# Side-chain swaps in a minibinder against a Natronococcus cupin

The target was a cupin from Natronococcus: MTDPVVRSSDNVEYEPVDAADGLEKGVLIDESHGAPNFAIRRFTLAAGAEVPEHTNEVEHEQYVLEGTYVVGIGDEEFEVEAGDSLLIPAGTVHWYRNEGDEPGAFLCAVPNGDDEIELLE

The starting minibinder was: HLSREEVEALKRGYEEGTSPRQRFMIAAMRRFIELLRKYRRGESTPAEDAERERLHRLTKDYFAQI

Every structure and binding outcome here came from computation, not measurement.

## Y14F, I26L, Q65L and I66R

Binder Tyr14 had no steady partner, Ile26 lay against target Pro52, and C-terminal Gln65 and Ile66 gripped target Val17, Asp18, Ala19 and His54, among others. With these swaps, predicted association deteriorated sharply. No reliable pose emerged. Putting arginine near target Arg41 may have hurt, but it wasn't tested alone.

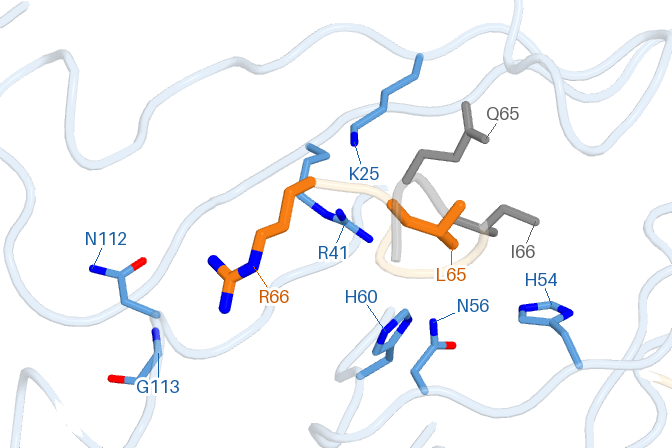
I66R and Q65L on the earlier pose, with old side chains gray, new ones orange, and target residues including Lys25 and Arg41 blue. Dashes in these pictures mark polar contacts in a single prediction; the text follows the consensus of the predictions, so the two can differ.

## Y14F, Q22V, R37N and H56Y

Binder Gln22 had hydrogen-bonded to target Asp18 and Asp21, Arg37 paired with target Glu53, and His56 touched target Glu57. These swaps were logged along with Y14F, and predicted affinity worsened greatly. Tyr56 gained a hydrogen bond to target Glu57, but Val22 and Asn37 abandoned their polar links, probably a poor trade on this acidic surface.

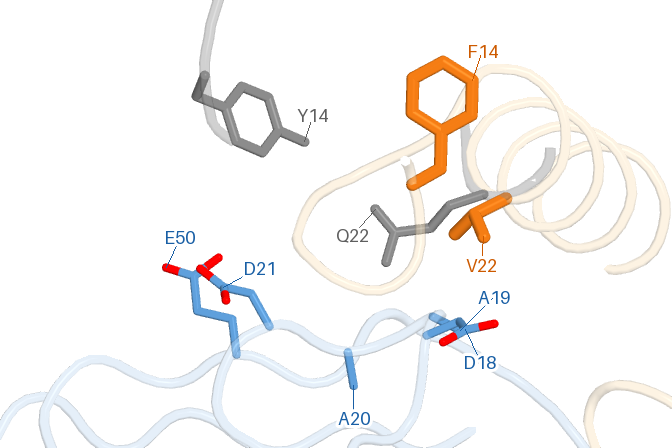
Q22V and Y14F with target Asp18, Asp21 and Glu50.

## M29R

Met29, in binder helix 2, had rested on target His54. By the model's reckoning, M29R was a far weaker binder than the incumbent. It couldn't be placed confidently, suggesting that a charged group fits poorly where methionine covered the histidine ring.

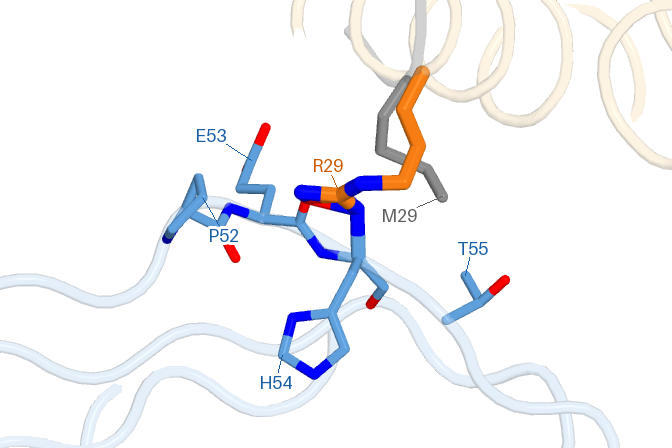
M29R with target Pro52 through Thr55.

## I33M and Y62F

Binder Ile33 had nestled against target Glu53, His54 and Val93, while Tyr62 hydrogen-bonded to target Asp18. With both swaps, modelled association fell steeply, leaving no trustworthy pose. Losing either isoleucine's branched shape or tyrosine's hydroxyl could have been responsible.

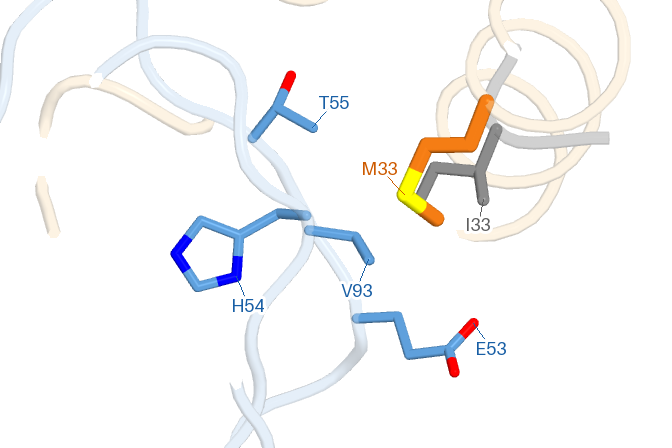
I33M with target Glu53, His54 and Val93.

## Q22A, I33Q, R37Y and F63M

Besides binder Gln22, Ile33 and Arg37, this variant replaced Phe63, which had touched target Ala19 and His54. The affinity prediction came back much worse. No convincing pose remained, plausibly because polar and hydrophobic anchors went together.

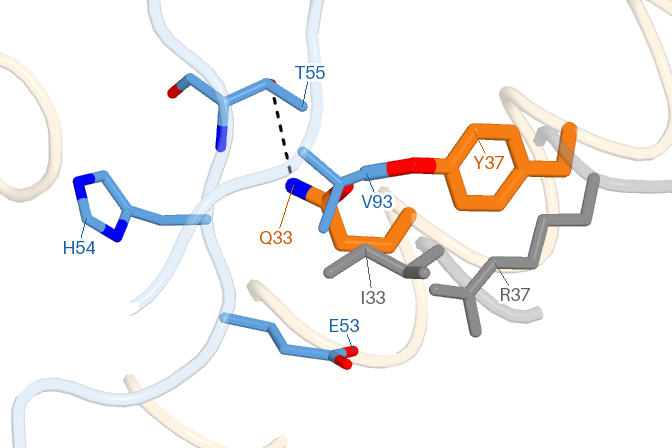
I33Q and R37Y with target Glu53 and Val93.

## K60M and A64K

In binder helix 3, Lys60 had grazed target Glu57, and Ala64 target Lys25, Arg41 and Asn56. The model rated this variant weaker than the incumbent. Met60 did pack against target Glu57, but moving a positive charge from an acidic neighbourhood to a basic one was probably unfavorable.

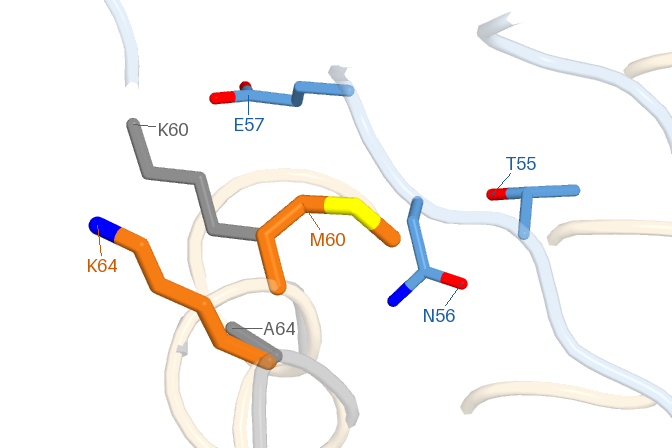
A64K and K60M with target Thr55, Asn56 and Glu57.

## F32M, K60V, Y62I and Q65I

Binder Phe32 had leaned on target Thr55, Lys60 sat near target Glu57, and Tyr62 and Gln65 hydrogen-bonded to target Asp18. With these swaps, predicted association deteriorated badly. The pose was uncertain, perhaps because isoleucine side chains cannot hydrogen-bond to that loop.

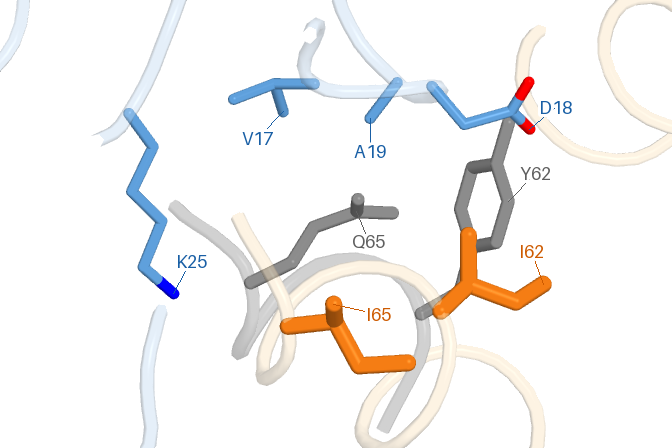
Q65I and Y62I on the earlier pose, with target Val17, Asp18 and Lys25.

## L2P, I26Y, F32E and K60R

Binder Leu2 had no steady contact, while Ile26, Phe32 and Lys60 faced target Pro52, Thr55 and Glu57, respectively. Once these swaps were logged, predicted affinity improved, and the variant replaced the starting design as incumbent.

Tyr26 kept target Pro52 and added packing and a backbone hydrogen bond at target Ala19. Arg60 formed a salt bridge with target Glu57, while Glu32 only brushed target Thr55. The reach and polar tips of tyrosine and arginine probably helped, though neither swap was isolated.

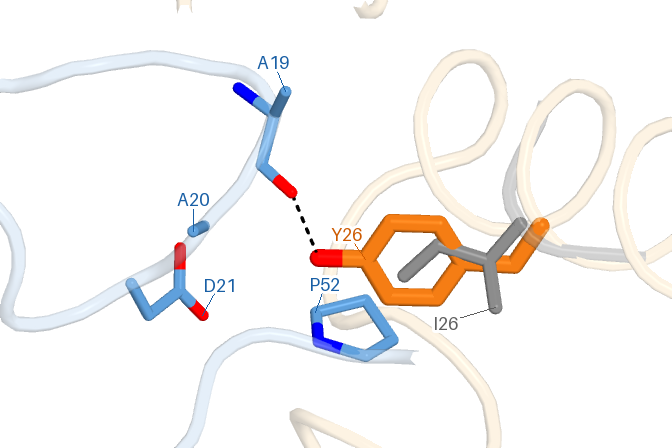
I26Y with target Ala19 and Pro52.

## R40E and Q65W

Binder Arg40 and Gln65 had hydrogen-bonded to the target backbone at Gly91 and Asp18, respectively. By the model's estimate, this variant bound more weakly than the incumbent. Glu40 found no partner, Trp65 settled against target Arg41 and Val110, and binder Ile66 switched contacts. The bulky ring may have displaced the tail.

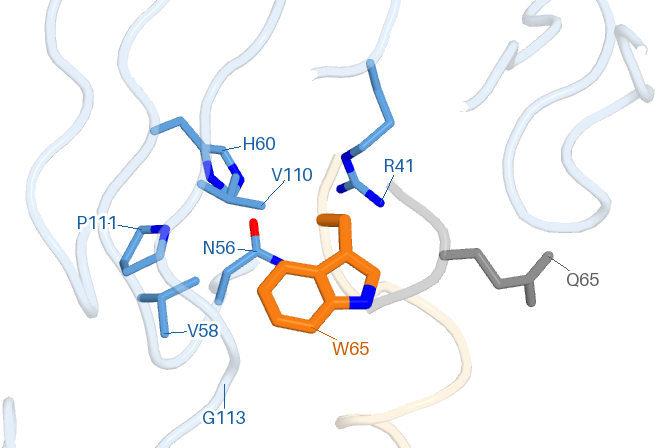
Q65W with target Arg41 and Val110, the old binder laid onto the new pose.

## L10E and Y39R

Leu10 in binder helix 1 had skimmed target Gly48, and Tyr39 in helix 2 had no lasting contact. With these swaps, predicted association improved, giving a new incumbent.

Arg39 formed a salt bridge with target Glu121, and binder Leu36 and Arg52 also engaged the target's C-terminal tail, although Arg40 lost its hydrogen bond. Glu10 had no steady partner, so capturing that acidic tail seemed the likelier explanation.

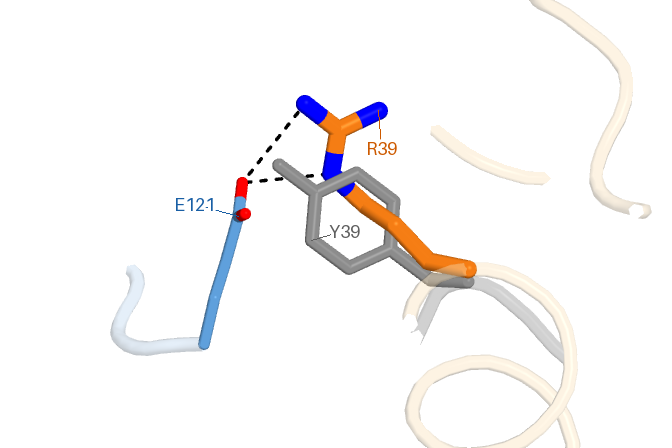
Y39R with target Glu121.

## R21F, Q22R, Y26I and R60K

Binder Arg21 and Gln22 had faced target Asp18, Tyr26 held target Ala19, and Arg60 linked target Glu57 to the tail backbone. The computed affinity came back far worse. Arg22 gained salt bridges to target Asp18 and Asp21, but Ile26 and Lys60 lacked their predecessors' hydrogen bonds to the target backbone, and Arg39 released target Glu121. Those losses probably outweighed the gain.

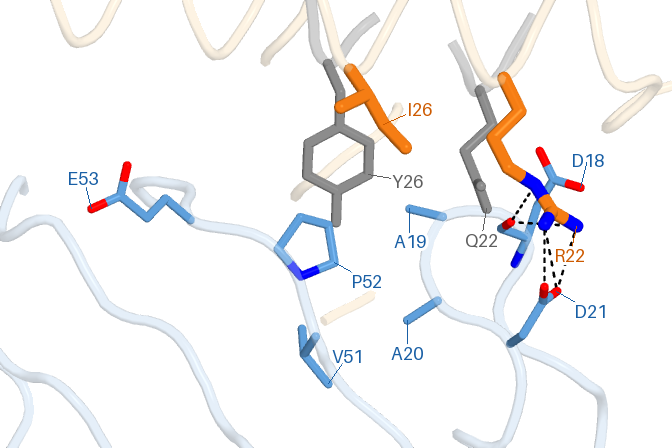
Q22R and Y26I with target Asp18, Asp21 and Pro52.

## E16M and S19T

Binder Glu16 had no steady partner, and loop residue Ser19 hardly reached target Asp18. The model judged this variant about as good a binder as the incumbent, which stayed. Met16 gained packing against target Glu50, apparently too peripheral to matter.

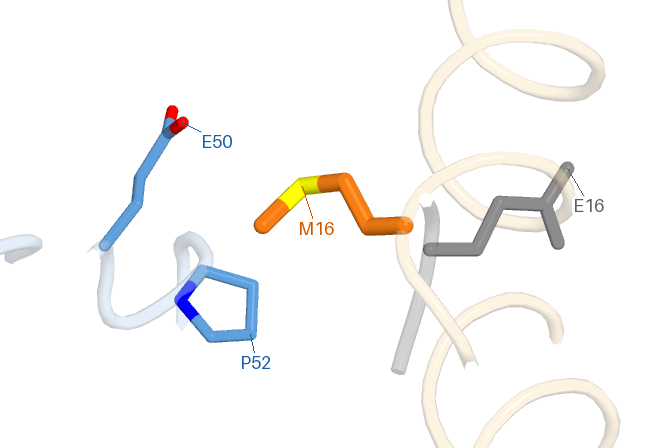
E16M with target Glu50 and Pro52.

## Y14H and R21K

Binder Tyr14 was still unengaged, and Arg21 only grazed target Asp18. With these swaps, predicted association seemed to hold, and the incumbent was kept. Contacts were essentially unchanged, and lysine preserved the charge, which probably explained the tie.

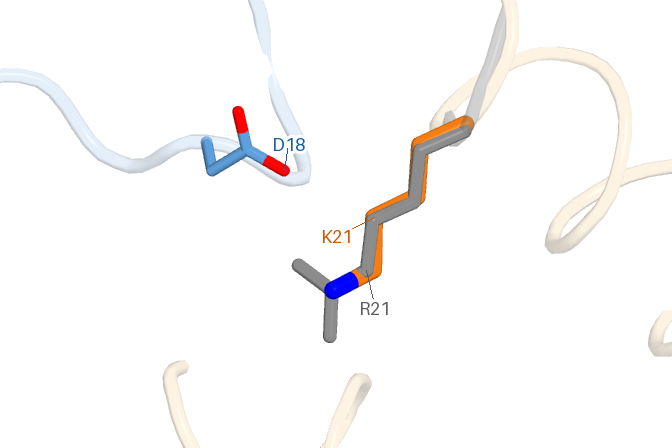
R21K with target Asp18.

## I66L

The binder's terminal Ile66 had packed against target Ala19 and His54, its backbone hydrogen-bonding to target Arg41. I66L was logged, predicted affinity improved, and this variant became the incumbent.

Leu66 kept the same partners, while binder Tyr14 newly contacted target Asp21, Ala49 and Glu50. Shifting the side-chain branch may have let the binder seat better, but the local contacts didn't explain the gain.

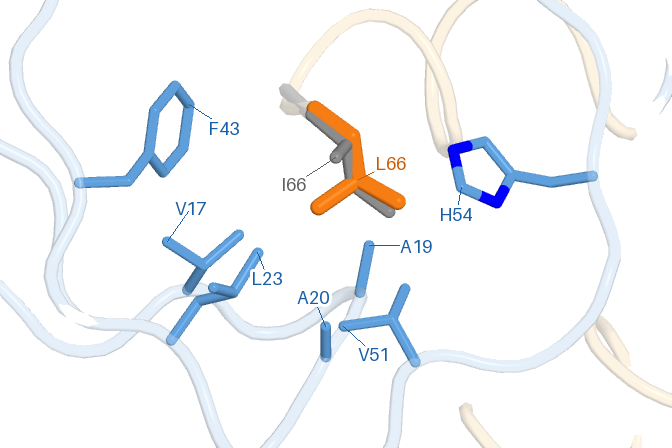
I66L with target Ala19, Leu23, Phe43 and His54.

## E32M

Binder Glu32 had made only glancing contact with target Thr55. By the model's reckoning, E32M bound far more weakly than the incumbent. Met32 packed against that threonine, but binder Arg52 lost contacts with target Leu119 and Glu121, and Arg40 lost a hydrogen bond it had regained. Glutamate may have helped position the binder's arginines, though that was only a guess.

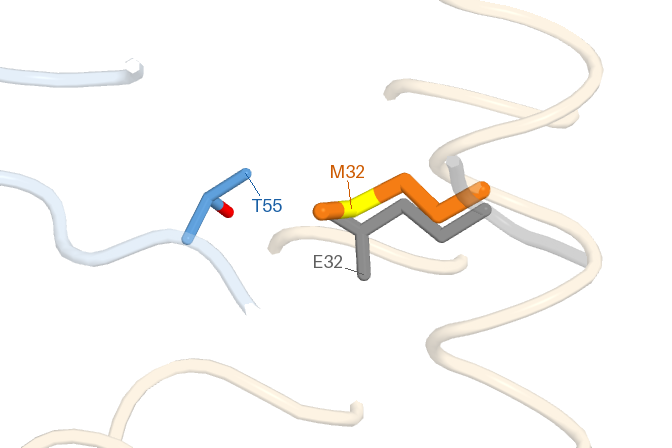
E32M with target Thr55.

## R37Q

Arg37 in binder helix 2 had formed a salt bridge with target Glu53. With R37Q, predicted association deteriorated. Gln37 merely brushed target Val93, suggesting that a shorter, neutral side chain couldn't substitute for the charge pair.

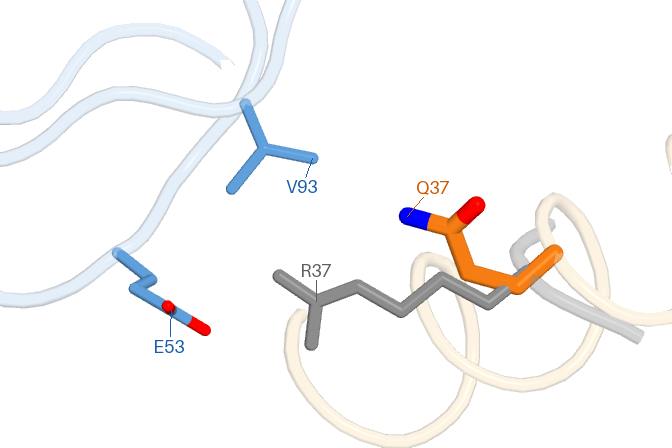
R37Q with target Glu53 and Val93.

## Y14W and A64L

Binder Tyr14 had lain across target Asp21, Ala49 and Glu50, while Ala64 sat near target Arg41 and Asn56. With both swaps logged, expected affinity worsened. Trp14 shifted to target Gly48 and Ala49, and Leu64 made only marginal contacts. The added bulk apparently bought no better fit.

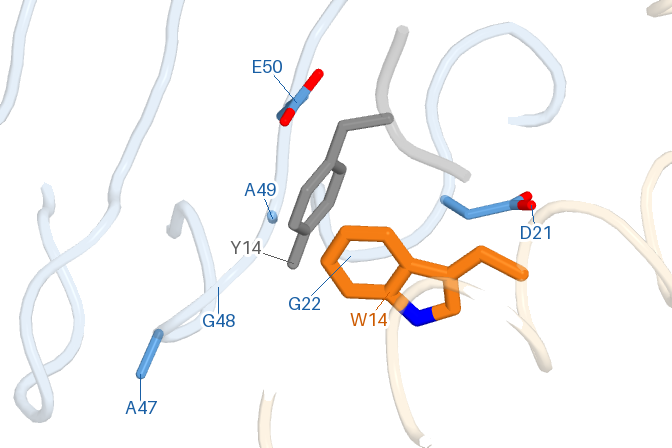
Y14W with target Gly48 and Ala49, the old binder laid onto the new pose.

## I33L and E53L

Binder Ile33 had touched target Glu53, His54 and Val93, and the binder's own Glu53 rested on target Leu119. The model rated this variant a far weaker binder than the incumbent. Leu53 kept its partner, but Leu33 lost target His54, and binder Arg40 and Arg60 lost hydrogen bonds to the target backbone. Isoleucine's shape probably mattered, though position 33 was never changed alone.

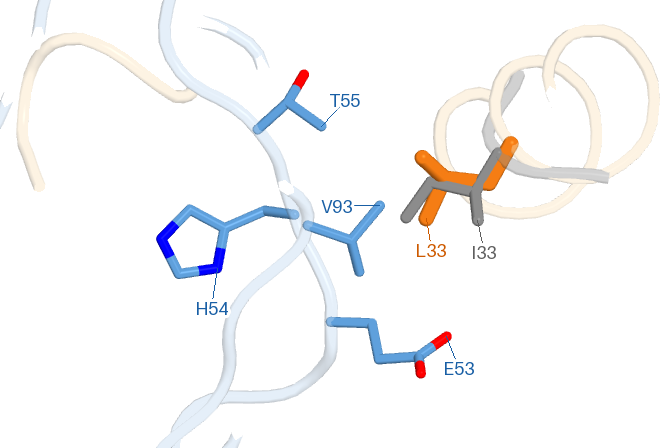
I33L with target Glu53, His54 and Val93.

## What this target wants from a binder

The best design carried L2P, L10E, I26Y, F32E, Y39R, K60R and I66L, and was predicted to bind far better than the start: HPSREEVEAEKRGYEEGTSPRQRFMYAAMRREIELLRKRRRGESTPAEDAERERLHRLTRDYFAQL

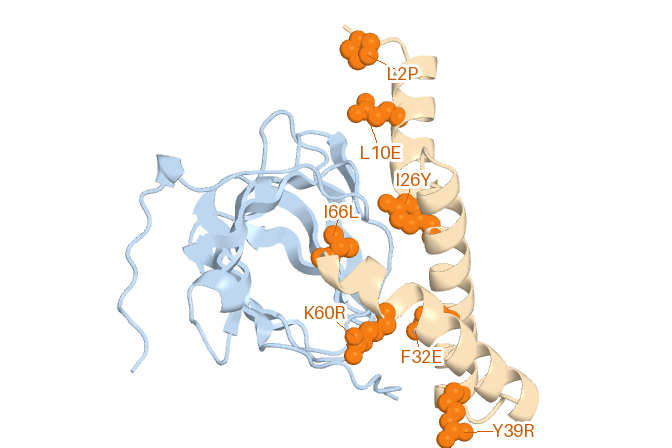
The final complex, target pale blue and binder pale orange, with changed side chains as orange spheres.

The predictions favored a closely fitted hydrophobic patch around target His54, supplied by binder Met29, Ile33, Phe63 and Leu66. Around it, they favored arginines at binder positions 37, 39 and 60, paired with target Glu53, Glu121 and Glu57. The target's Asp18 to Asp21 loop suited hydrogen-bonding partners: binder Gln22, Tyr26, Tyr62 and Gln65.

They disfavored arginine at binder position 29, neutralizing Arg37, and replacing Glu32 with methionine. Combined swaps also argued, less directly, against reshaping Ile33, enlarging positions 64 and 65, or trading hydrogen bonds for extra hydrophobic packing.